# A nanobody against protein phosphatase 2C

Our target was protein phosphatase 2C from Eubacterium, possibly a single domain of it: MDSVKITYDSITDIGKRKNNEDRLLCIHKERDKGTFAVFAVADGVGGRPRGENASTIVMNEVKLWAKKMFYQSEEDTIDPLKELQRLIKCANTHVFNYGVKNGIHPGSTLTMLLFYDSAIYLAHVGDSVAYQIENGFSYKISDDHIGYRGKKKGLTSCIGTREKVNVIQTRKLKANLPTVFFIGSDGIFNTLQINRYIEPLMNEKKGVLSEIVKNIRAEGETDNATGIVIKVRKNGQ

The starting nanobody, numbered sequentially, was: QVQLQESGGGLVQPGGSLRLSCAASGTISVINPDGWYRQAPGKERELVASINFDGSTKYAESVEGRFTISRDNVKNTLYLQMNSLKPEDTAMYYCRDDLDDSWGQGTQVTVSS

This is the structural model for those sequences.
Amino acid sequence: MDSVKITYDSITDIGKRKNNEDRLLCIHKERDKGTFAVFAVADGVGGRPRGENASTIVMNEVKLWAKKMFYQSEEDTIDPLKELQRLIKCANTHVFNYGVKNGIHPGSTLTMLLFYDSAIYLAHVGDSVAYQIENGFSYKISDDHIGYRGKKKGLTSCIGTREKVNVIQTRKLKANLPTVFFIGSDGIFNTLQINRYIEPLMNEKKGVLSEIVKNIRAEGETDNATGIVIKVRKNGQ
Amino acid sequence: QVQLQESGGGLVQPGGSLRLSCAASGTISVINPDGWYRQAPGKERELVASINFDGSTKYAESVEGRFTISRDNVKNTLYLQMNSLKPEDTAMYYCRDDLDDSWGQGTQVTVSS
Repeated sequence: MDSVKITYDSITDIGKRKNNEDRLLCIHKERDKGTFAVFAVADGVGGRPRGENASTIVMNEVKLWAKKMFYQSEEDTIDPLKELQRLIKCANTHVFNYGVKNGIHPGSTLTMLLFYDSAIYLAHVGDSVAYQIENGFSYKISDDHIGYRGKKKGLTSCIGTREKVNVIQTRKLKANLPTVFFIGSDGIFNTLQINRYIEPLMNEKKGVLSEIVKNIRAEGETDNATGIVIKVRKNGQ
Repeated sequence: QVQLQESGGGLVQPGGSLRLSCAASGTISVINPDGWYRQAPGKERELVASINFDGSTKYAESVEGRFTISRDNVKNTLYLQMNSLKPEDTAMYYCRDDLDDSWGQGTQVTVSS
């Protein structure tokens, strides 16, 4: 993918919870080799009472990793898919060790987009969601790491609750520009009818994220709700 | 959006010292401030000091030997120790997280007799 122009917006809303256990990160820089960008959402889960500590640890690891990736020599050969796997495994170790030291089992999801050397990559663990919107259609590009035991919904993969992450989704994405990515915690997507928002998301309508949050609250969503929308277009259009 | 908050500015006599601090406010976005900048009235904002992820530092020529940047990774706080202050150091001082292009609101340093 050649030179691109990126615009983005983000939102986080605590809802009716006492604490916001979601974390977000938006990094957008230009390099000689092209755009470097990281967009990530982490949703703190389980391990009462410390979900926000796990999502903070995960996002801290993502940001330190991003600094390393951005400031590395352009002469180095880097495989972004392998580096994303390493990042998540390292974040898992840090959250797991935190949990062991404190006698708890906190965890976090992570859904992340990386723009690196003219390509776009997804890294994903958990039940947050990523959509790609292109040519009037929405495509869910994240796998749901969710299972059921009776009535109870639970994560089948999570960062930090076990010594090893069960499943890590990493993938190089294809995009015909212009394209929009919409990533967020399950508070955004539990009640969202994505098809209602295709056109305003594609057109970068001001306040679309605030409107989404308003509408999901009217539908009864009470959880922390965090989302990032990213529009990607050819540079110089 | 990232929020950074500077503190420690004030009025000081020439030859005096001040220590600036920069901390992230809020809990949602991860913030790692790594640079101090300043802007005097009628001038462009300029880099004063930066500290890289590996601990290496960089200083403007006009402050080298007098200012020291440091970071407390546990507190996630950036510091600027300013010694041997001169009237030319009078400016609004800002901290920045370079990677996410986030700026603080600034703290005023005034060096005056």

All structures and binding effects here were computed, and would need experiments to confirm them.

## p.Asp98His

We began in the binder's CDR3 with p.Asp98His, which gave a poorer predicted binder than the starting sequence. A negative carboxylate became a larger, mostly neutral ring. Neither version could be placed reliably on the target, so contacts offered no explanation. The starting sequence remained the current lead.

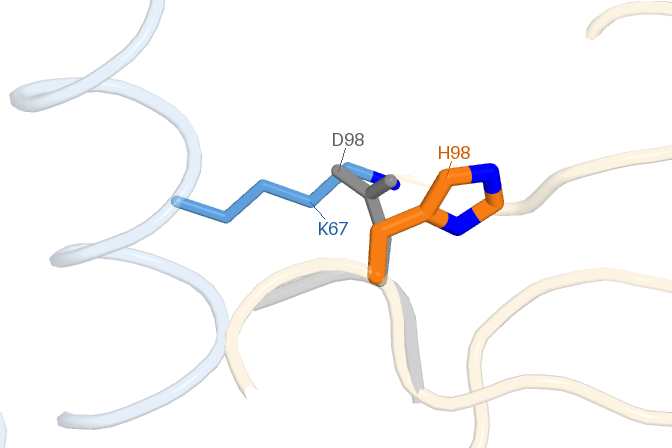
p.Asp98His, with the old binder overlaid on the new pose, the old side chain gray, the new one orange and target Lys67 blue. These views use one predicted model apiece and draw its polar contacts as dashes; only those that persist from model to model count as bonds in the text.

## p.Leu99Asp

Next door, p.Leu99Asp was also predicted to be deleterious. This time a carboxylate arrived, at the expense of a hydrophobic side chain. Again there was no trustworthy binding geometry to interpret, and Leu99 stayed.

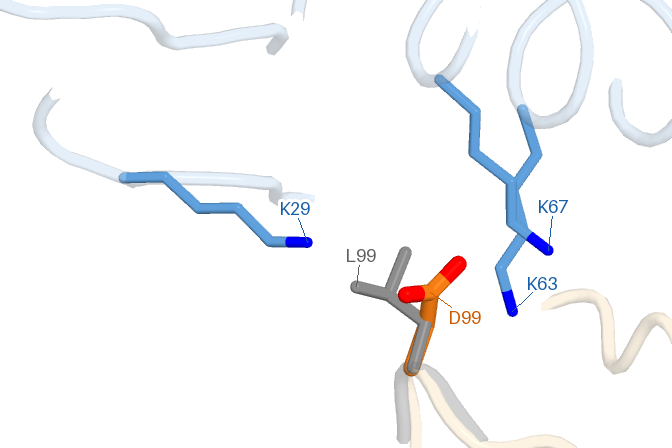
p.Leu99Asp with target Lys29, Lys63 and Lys67, the old binder overlaid on the new pose.

## p.Phe53Tyr

In CDR2, p.Phe53Tyr made a better predicted binder, which became the current lead. With one added hydroxyl, we had a defined complex to look at: Tyr53 lay against target Lys67 and Lys68. Tyrosine may have suited these lysines by offering a ring to their hydrocarbon stems and a polar tip to their surroundings.

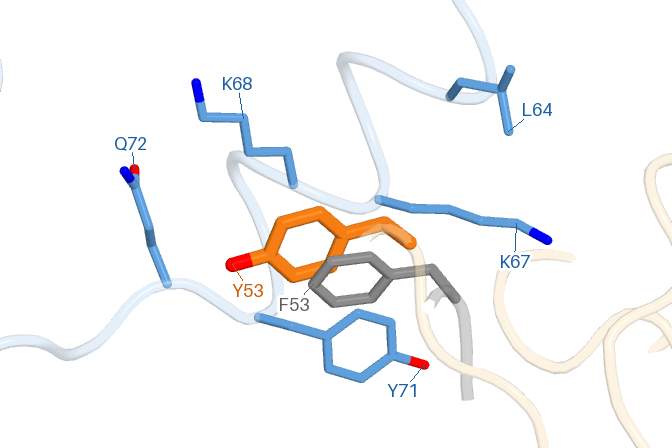
p.Phe53Tyr with target Leu64, Lys67, Lys68, Tyr71 and Gln72.

## p.Val30Ala and p.Leu99Gln

Combining p.Val30Ala in CDR1 with p.Leu99Gln in CDR3 produced a far poorer predicted binder. In the current lead, Val30 touched target Met59 and Asn60, while Leu99 nestled among target Ile27, Lys63, Ala66, Lys67 and Phe70. With one shortened and the other made polar, the nanobody had no clear placement. Lost hydrophobic packing was a plausible cause, at either position or both. Neither replacement was kept.

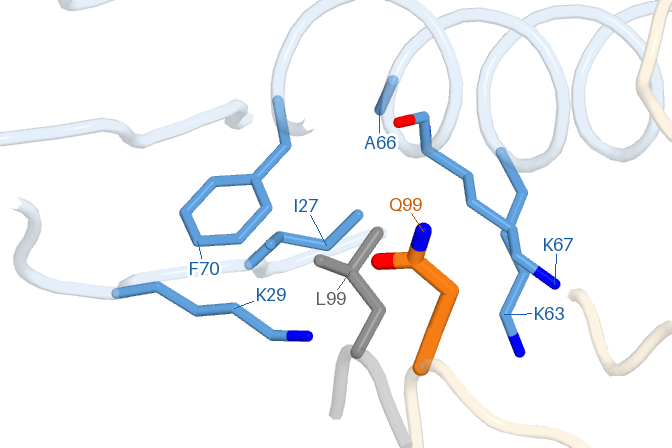
p.Leu99Gln among target residues including Ile27, Ala66 and Phe70.

## p.Ser29Asp and p.Asn32Asp

Two CDR1 replacements, p.Ser29Asp and p.Asn32Asp, were together predicted to be strongly deleterious and were dropped. Ser29 had only grazed target Leu24. Asn32 had rested on target Lys63, its backbone hydrogen-bonded to Lys67. With both aspartates, no reliable complex emerged. Notice that nearby lysines did not guarantee a welcome for negative charge.

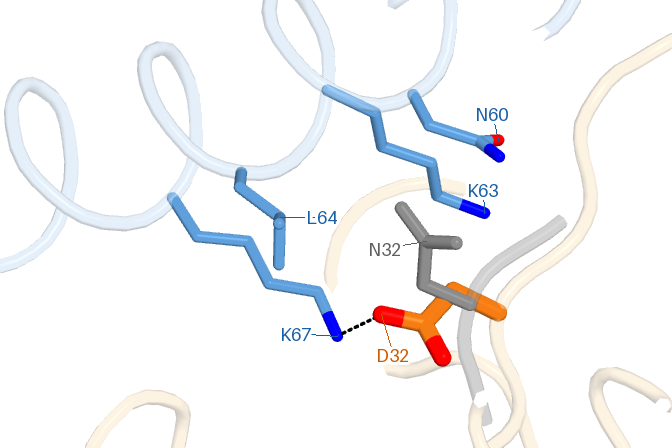
p.Asn32Asp with target Asn60, Lys63, Leu64 and Lys67.

## p.Asn32Leu

On its own, p.Asn32Leu was predicted to be beneficial, and this design became the current lead. Leu32 preserved the contact with target Lys63 and the backbone bond to Lys67, and also reached Leu64. Elsewhere, the binder's framework Asn76 gained a hydrogen bond to target Asn60. The likely lesson was that lysine stems and a leucine made this patch of helix more hydrophobic than its charges suggested.

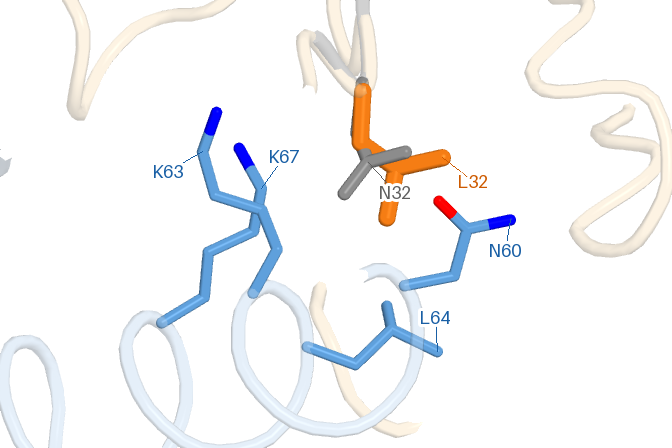
p.Asn32Leu with target Asn60, Lys63, Leu64 and Lys67.

## p.Pro33Ala and p.Asp98Asn

The pairing of p.Pro33Ala in CDR1 and p.Asp98Asn in CDR3 was predicted to be roughly neutral. Position 33 made no lasting contact either way. Asp98 had hydrogen-bonded to target Tyr71; Asn98 leaned on that tyrosine, bonded to it through the backbone, and also bonded to target Lys67. Binder Asp101 gained a salt bridge to target Lys29, while binder Ile28 lost touch with target Asn20. Gains and losses may have cancelled, and the current lead stood.

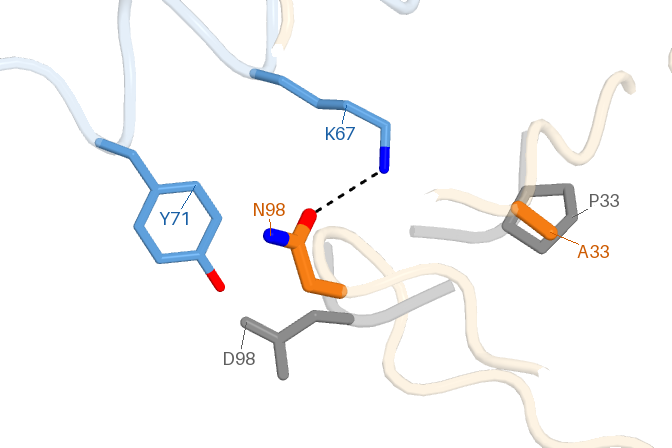
p.Asp98Asn and p.Pro33Ala with target Lys67 and Tyr71.

## p.Ile28Val and p.Ser29Tyr

Back in CDR1, p.Ile28Val with p.Ser29Tyr yielded a better predicted binder, and both were carried forward. Val28 retained isoleucine's contacts with target Thr12, Asn20 and Arg23, along with the backbone-to-backbone hydrogen bond to Leu24, and added packing against that leucine. Where Ser29 had touched only target Leu24, Tyr29 also reached Cys26 and hydrogen-bonded to its backbone. Together they seemed to fit this target strand more closely, though their shares could not be separated.

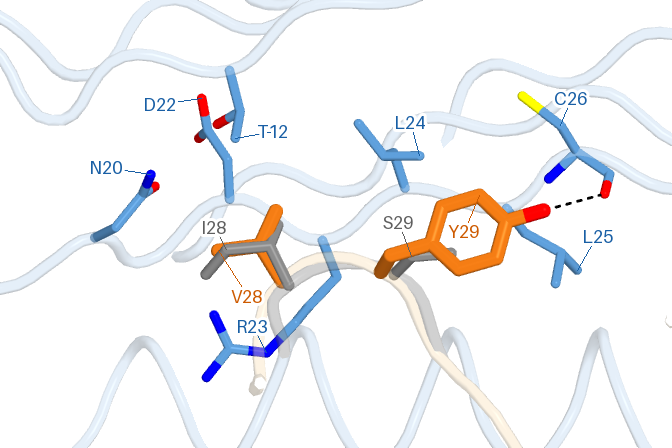
p.Ile28Val and p.Ser29Tyr with target residues including Thr12, Asn20, Arg23, Leu24 and Cys26.

## p.Leu32Asn

The reversal p.Leu32Asn made a poorer predicted binder than the current lead. Asparagine added a hydrogen bond to target Lys67 but gave up packing on Asn60 and Leu64, and the bond from binder Asn76 to target Asn60 disappeared. One new polar contact apparently could not repay those losses, so Leu32 stayed.

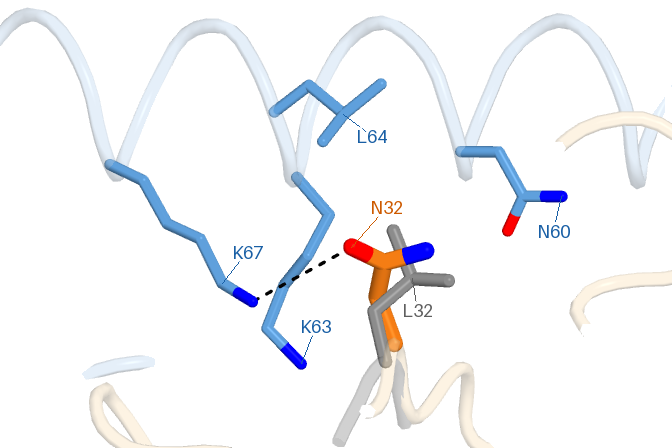
p.Leu32Asn with target Asn60, Lys63, Leu64 and Lys67.

## p.Thr27Tyr and p.Tyr53Lys

With p.Thr27Tyr in CDR1 and p.Tyr53Lys in CDR2, the design was a much poorer predicted binder and was set aside. Tyr27 kept threonine's backbone bond to target Arg23 and added packing on Asn20 and Arg23. Lys53 left tyrosine's partners, target Lys67 and Lys68, for a contact with Leu64 and a salt bridge with Glu61. Those attractive-looking contacts did not explain the fall. Perhaps exchanging a ring for a positive charge near several lysines was costly, but Tyr27 could also have been responsible.

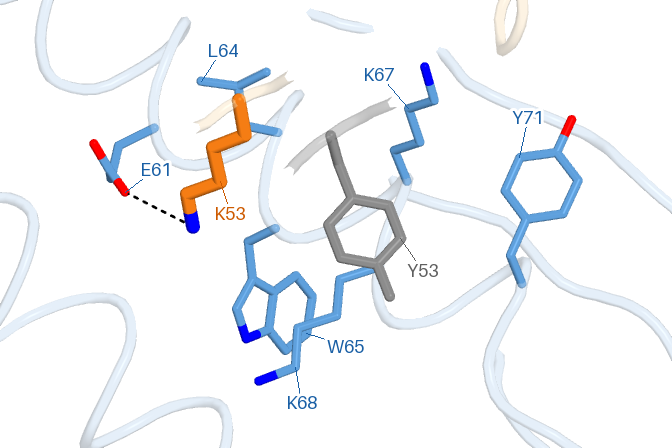
p.Tyr53Lys with target residues including Glu61, Leu64, Lys67 and Lys68.

## p.Asp97Glu and p.Asp101Glu

Lengthening two CDR3 acids, through p.Asp97Glu and p.Asp101Glu, was predicted to be beneficial. Glu97 maintained aspartate's salt bridges with target Lys63 and Lys67 and now packed against both. Asp101 had lacked a stable partner in the current lead, whereas Glu101 formed a salt bridge with target Lys29. The charge had not changed, so extra reach probably helped. Both glutamates joined the current lead.

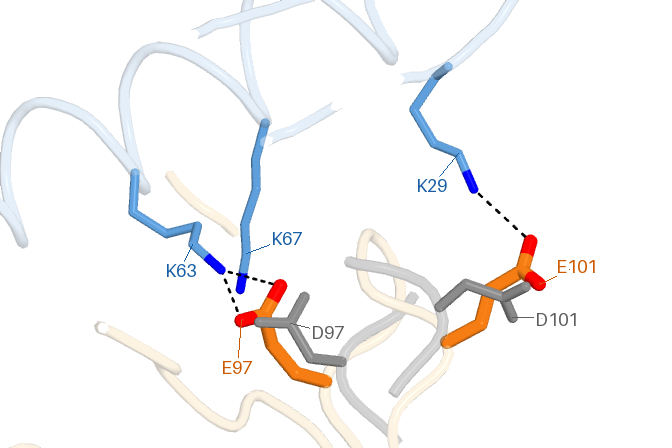
p.Asp97Glu and p.Asp101Glu with target Lys29, Lys63 and Lys67.

## p.Leu32Asp and p.Tyr53Gln

Then came p.Leu32Asp with p.Tyr53Gln, a far poorer predicted binder that was not retained. Between them, Leu32 and Tyr53 had covered target Lys63, Leu64, Lys67 and Lys68. Their polar successors left the binding geometry unresolved, plausibly because CDR1 and CDR2 both lost nonpolar surface facing that helix.

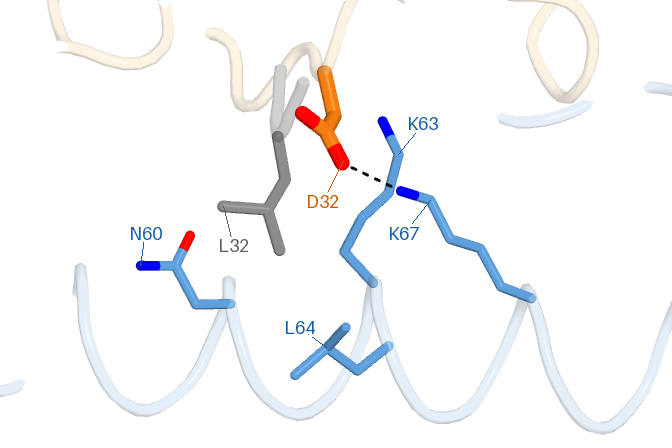
p.Leu32Asp with target Asn60, Lys63, Leu64 and Lys67.

## p.Val28Arg and p.Leu32Ser

The CDR1 pair p.Val28Arg and p.Leu32Ser was likewise predicted to be severely deleterious. Val28 had sat against the target strand at Leu24, and Leu32 against the helix at Lys63 and Leu64. Now no dependable arrangement was found. Arginine may have been too bulky, or serine too small and polar, or both. The current lead was unchanged.

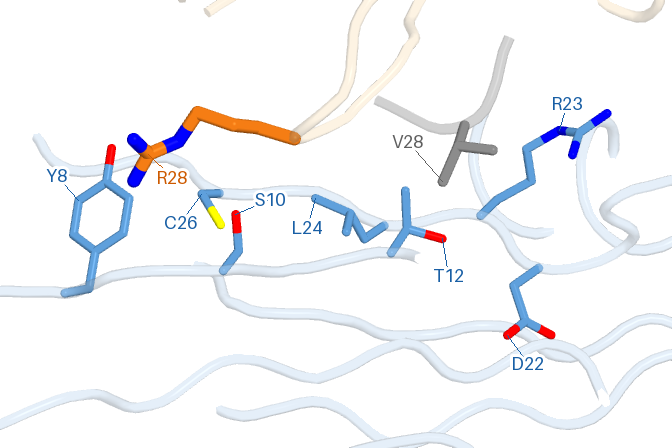
p.Val28Arg overlaid on the earlier design's pose, with target residues including Thr12, Arg23 and Leu24.

## p.Thr27Asp and p.Leu99Ile

Joining p.Thr27Asp in CDR1 to p.Leu99Ile in CDR3 gave a better predicted binder, which took over as the current lead. Asp27 kept the backbone bond to target Arg23 and added packing and a salt bridge there. Ile99 held on to target Ile27, Lys29, Lys67 and Phe70, lost Ala66, and added a backbone hydrogen bond to Tyr71 alongside the one to Lys29. Either the charge pairing or the reshaped hydrophobic contact could have supplied the gain.

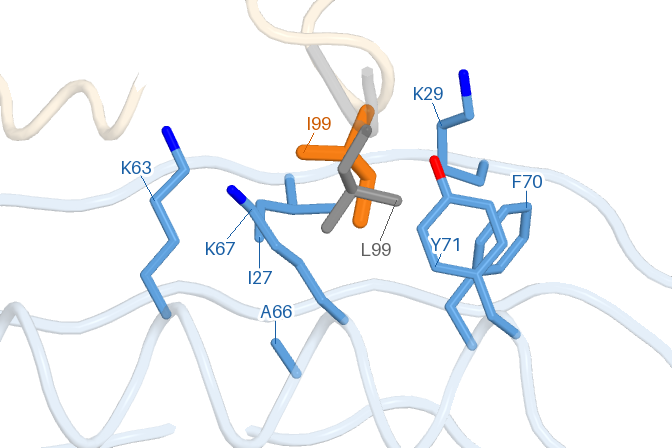
p.Leu99Ile with target residues including Ile27, Lys29, Phe70 and Tyr71.

## p.Val28Gln

The single CDR1 replacement p.Val28Gln was predicted to be strongly deleterious, so Val28 stayed. Glutamine touched only target Thr12, losing Asn20, Leu24 and the backbone pairing with Leu24. Its binder neighbour Asp27 also lost its packing and salt bridge with target Arg23. A longer, polar side chain seemed to have pried this stretch of loop off the strand.

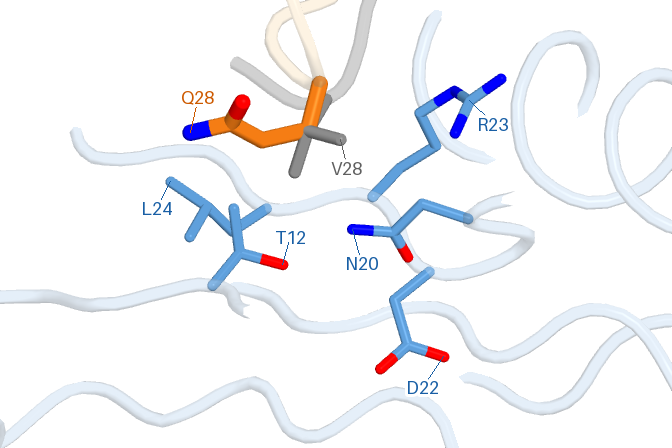
p.Val28Gln with target Thr12, Asn20, Asp22, Arg23 and Leu24.

## What this target wanted from a binder

The best design overall carried p.Thr27Asp, p.Ile28Val, p.Ser29Tyr, p.Asn32Leu, p.Phe53Tyr, p.Asp97Glu, p.Leu99Ile and p.Asp101Glu. It was a far better predicted binder than the start, with a confidently modelled interface.

Its sequence was: QVQLQESGGGLVQPGGSLRLSCAASGDVYVILPDGWYRQAPGKERELVASINYDGSTKYAESVEGRFTISRDNVKNTLYLQMNSLKPEDTAMYYCREDIDESWGQGTQVTVSS

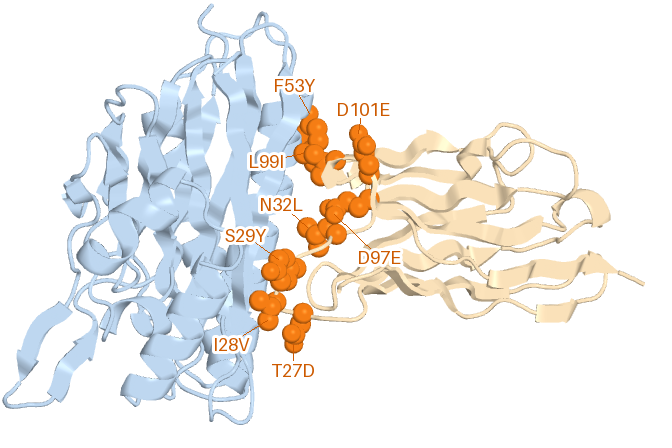
The whole final complex, with the target pale blue, the binder pale orange and side chains that differ from the start as orange spheres.

So what did the predictions favor? First, a CDR1 fitted to the target strand. Compact, hydrophobic Val28 and Val30 both paired their backbones with target Leu24, and Tyr29 lay against it, hydrogen-bonding in this complex to target Ser10.

Second, they favored packing on a lysine-rich surface: leucine at binder position 32, tyrosine at 53, and a branched hydrophobic residue at 99, beside target Ile27 and Phe70.

Third, they favored acids that could reach a partner. Binder Asp27 met target Arg23, Glu97 met Lys63 and Lys67, and Glu101 met Lys29, although each arrived with another replacement. The binder's original Asp34 and Asp100 added salt bridges to target Lys67 and Lys63 respectively, and its Asp98 hydrogen-bonded to target Tyr71.

As for what to avoid, single replacements argued against glutamine at binder position 28, asparagine at 32, histidine at 98 and aspartate at 99. Paired replacements cast less specific suspicion on arginine at 28, alanine at 30, aspartate at 29 or 32, serine at 32, glutamine at 99, and loss of the ring at 53. Overall, the predictions favored keeping the hydrophobic contacts intact and placing negative charge around them.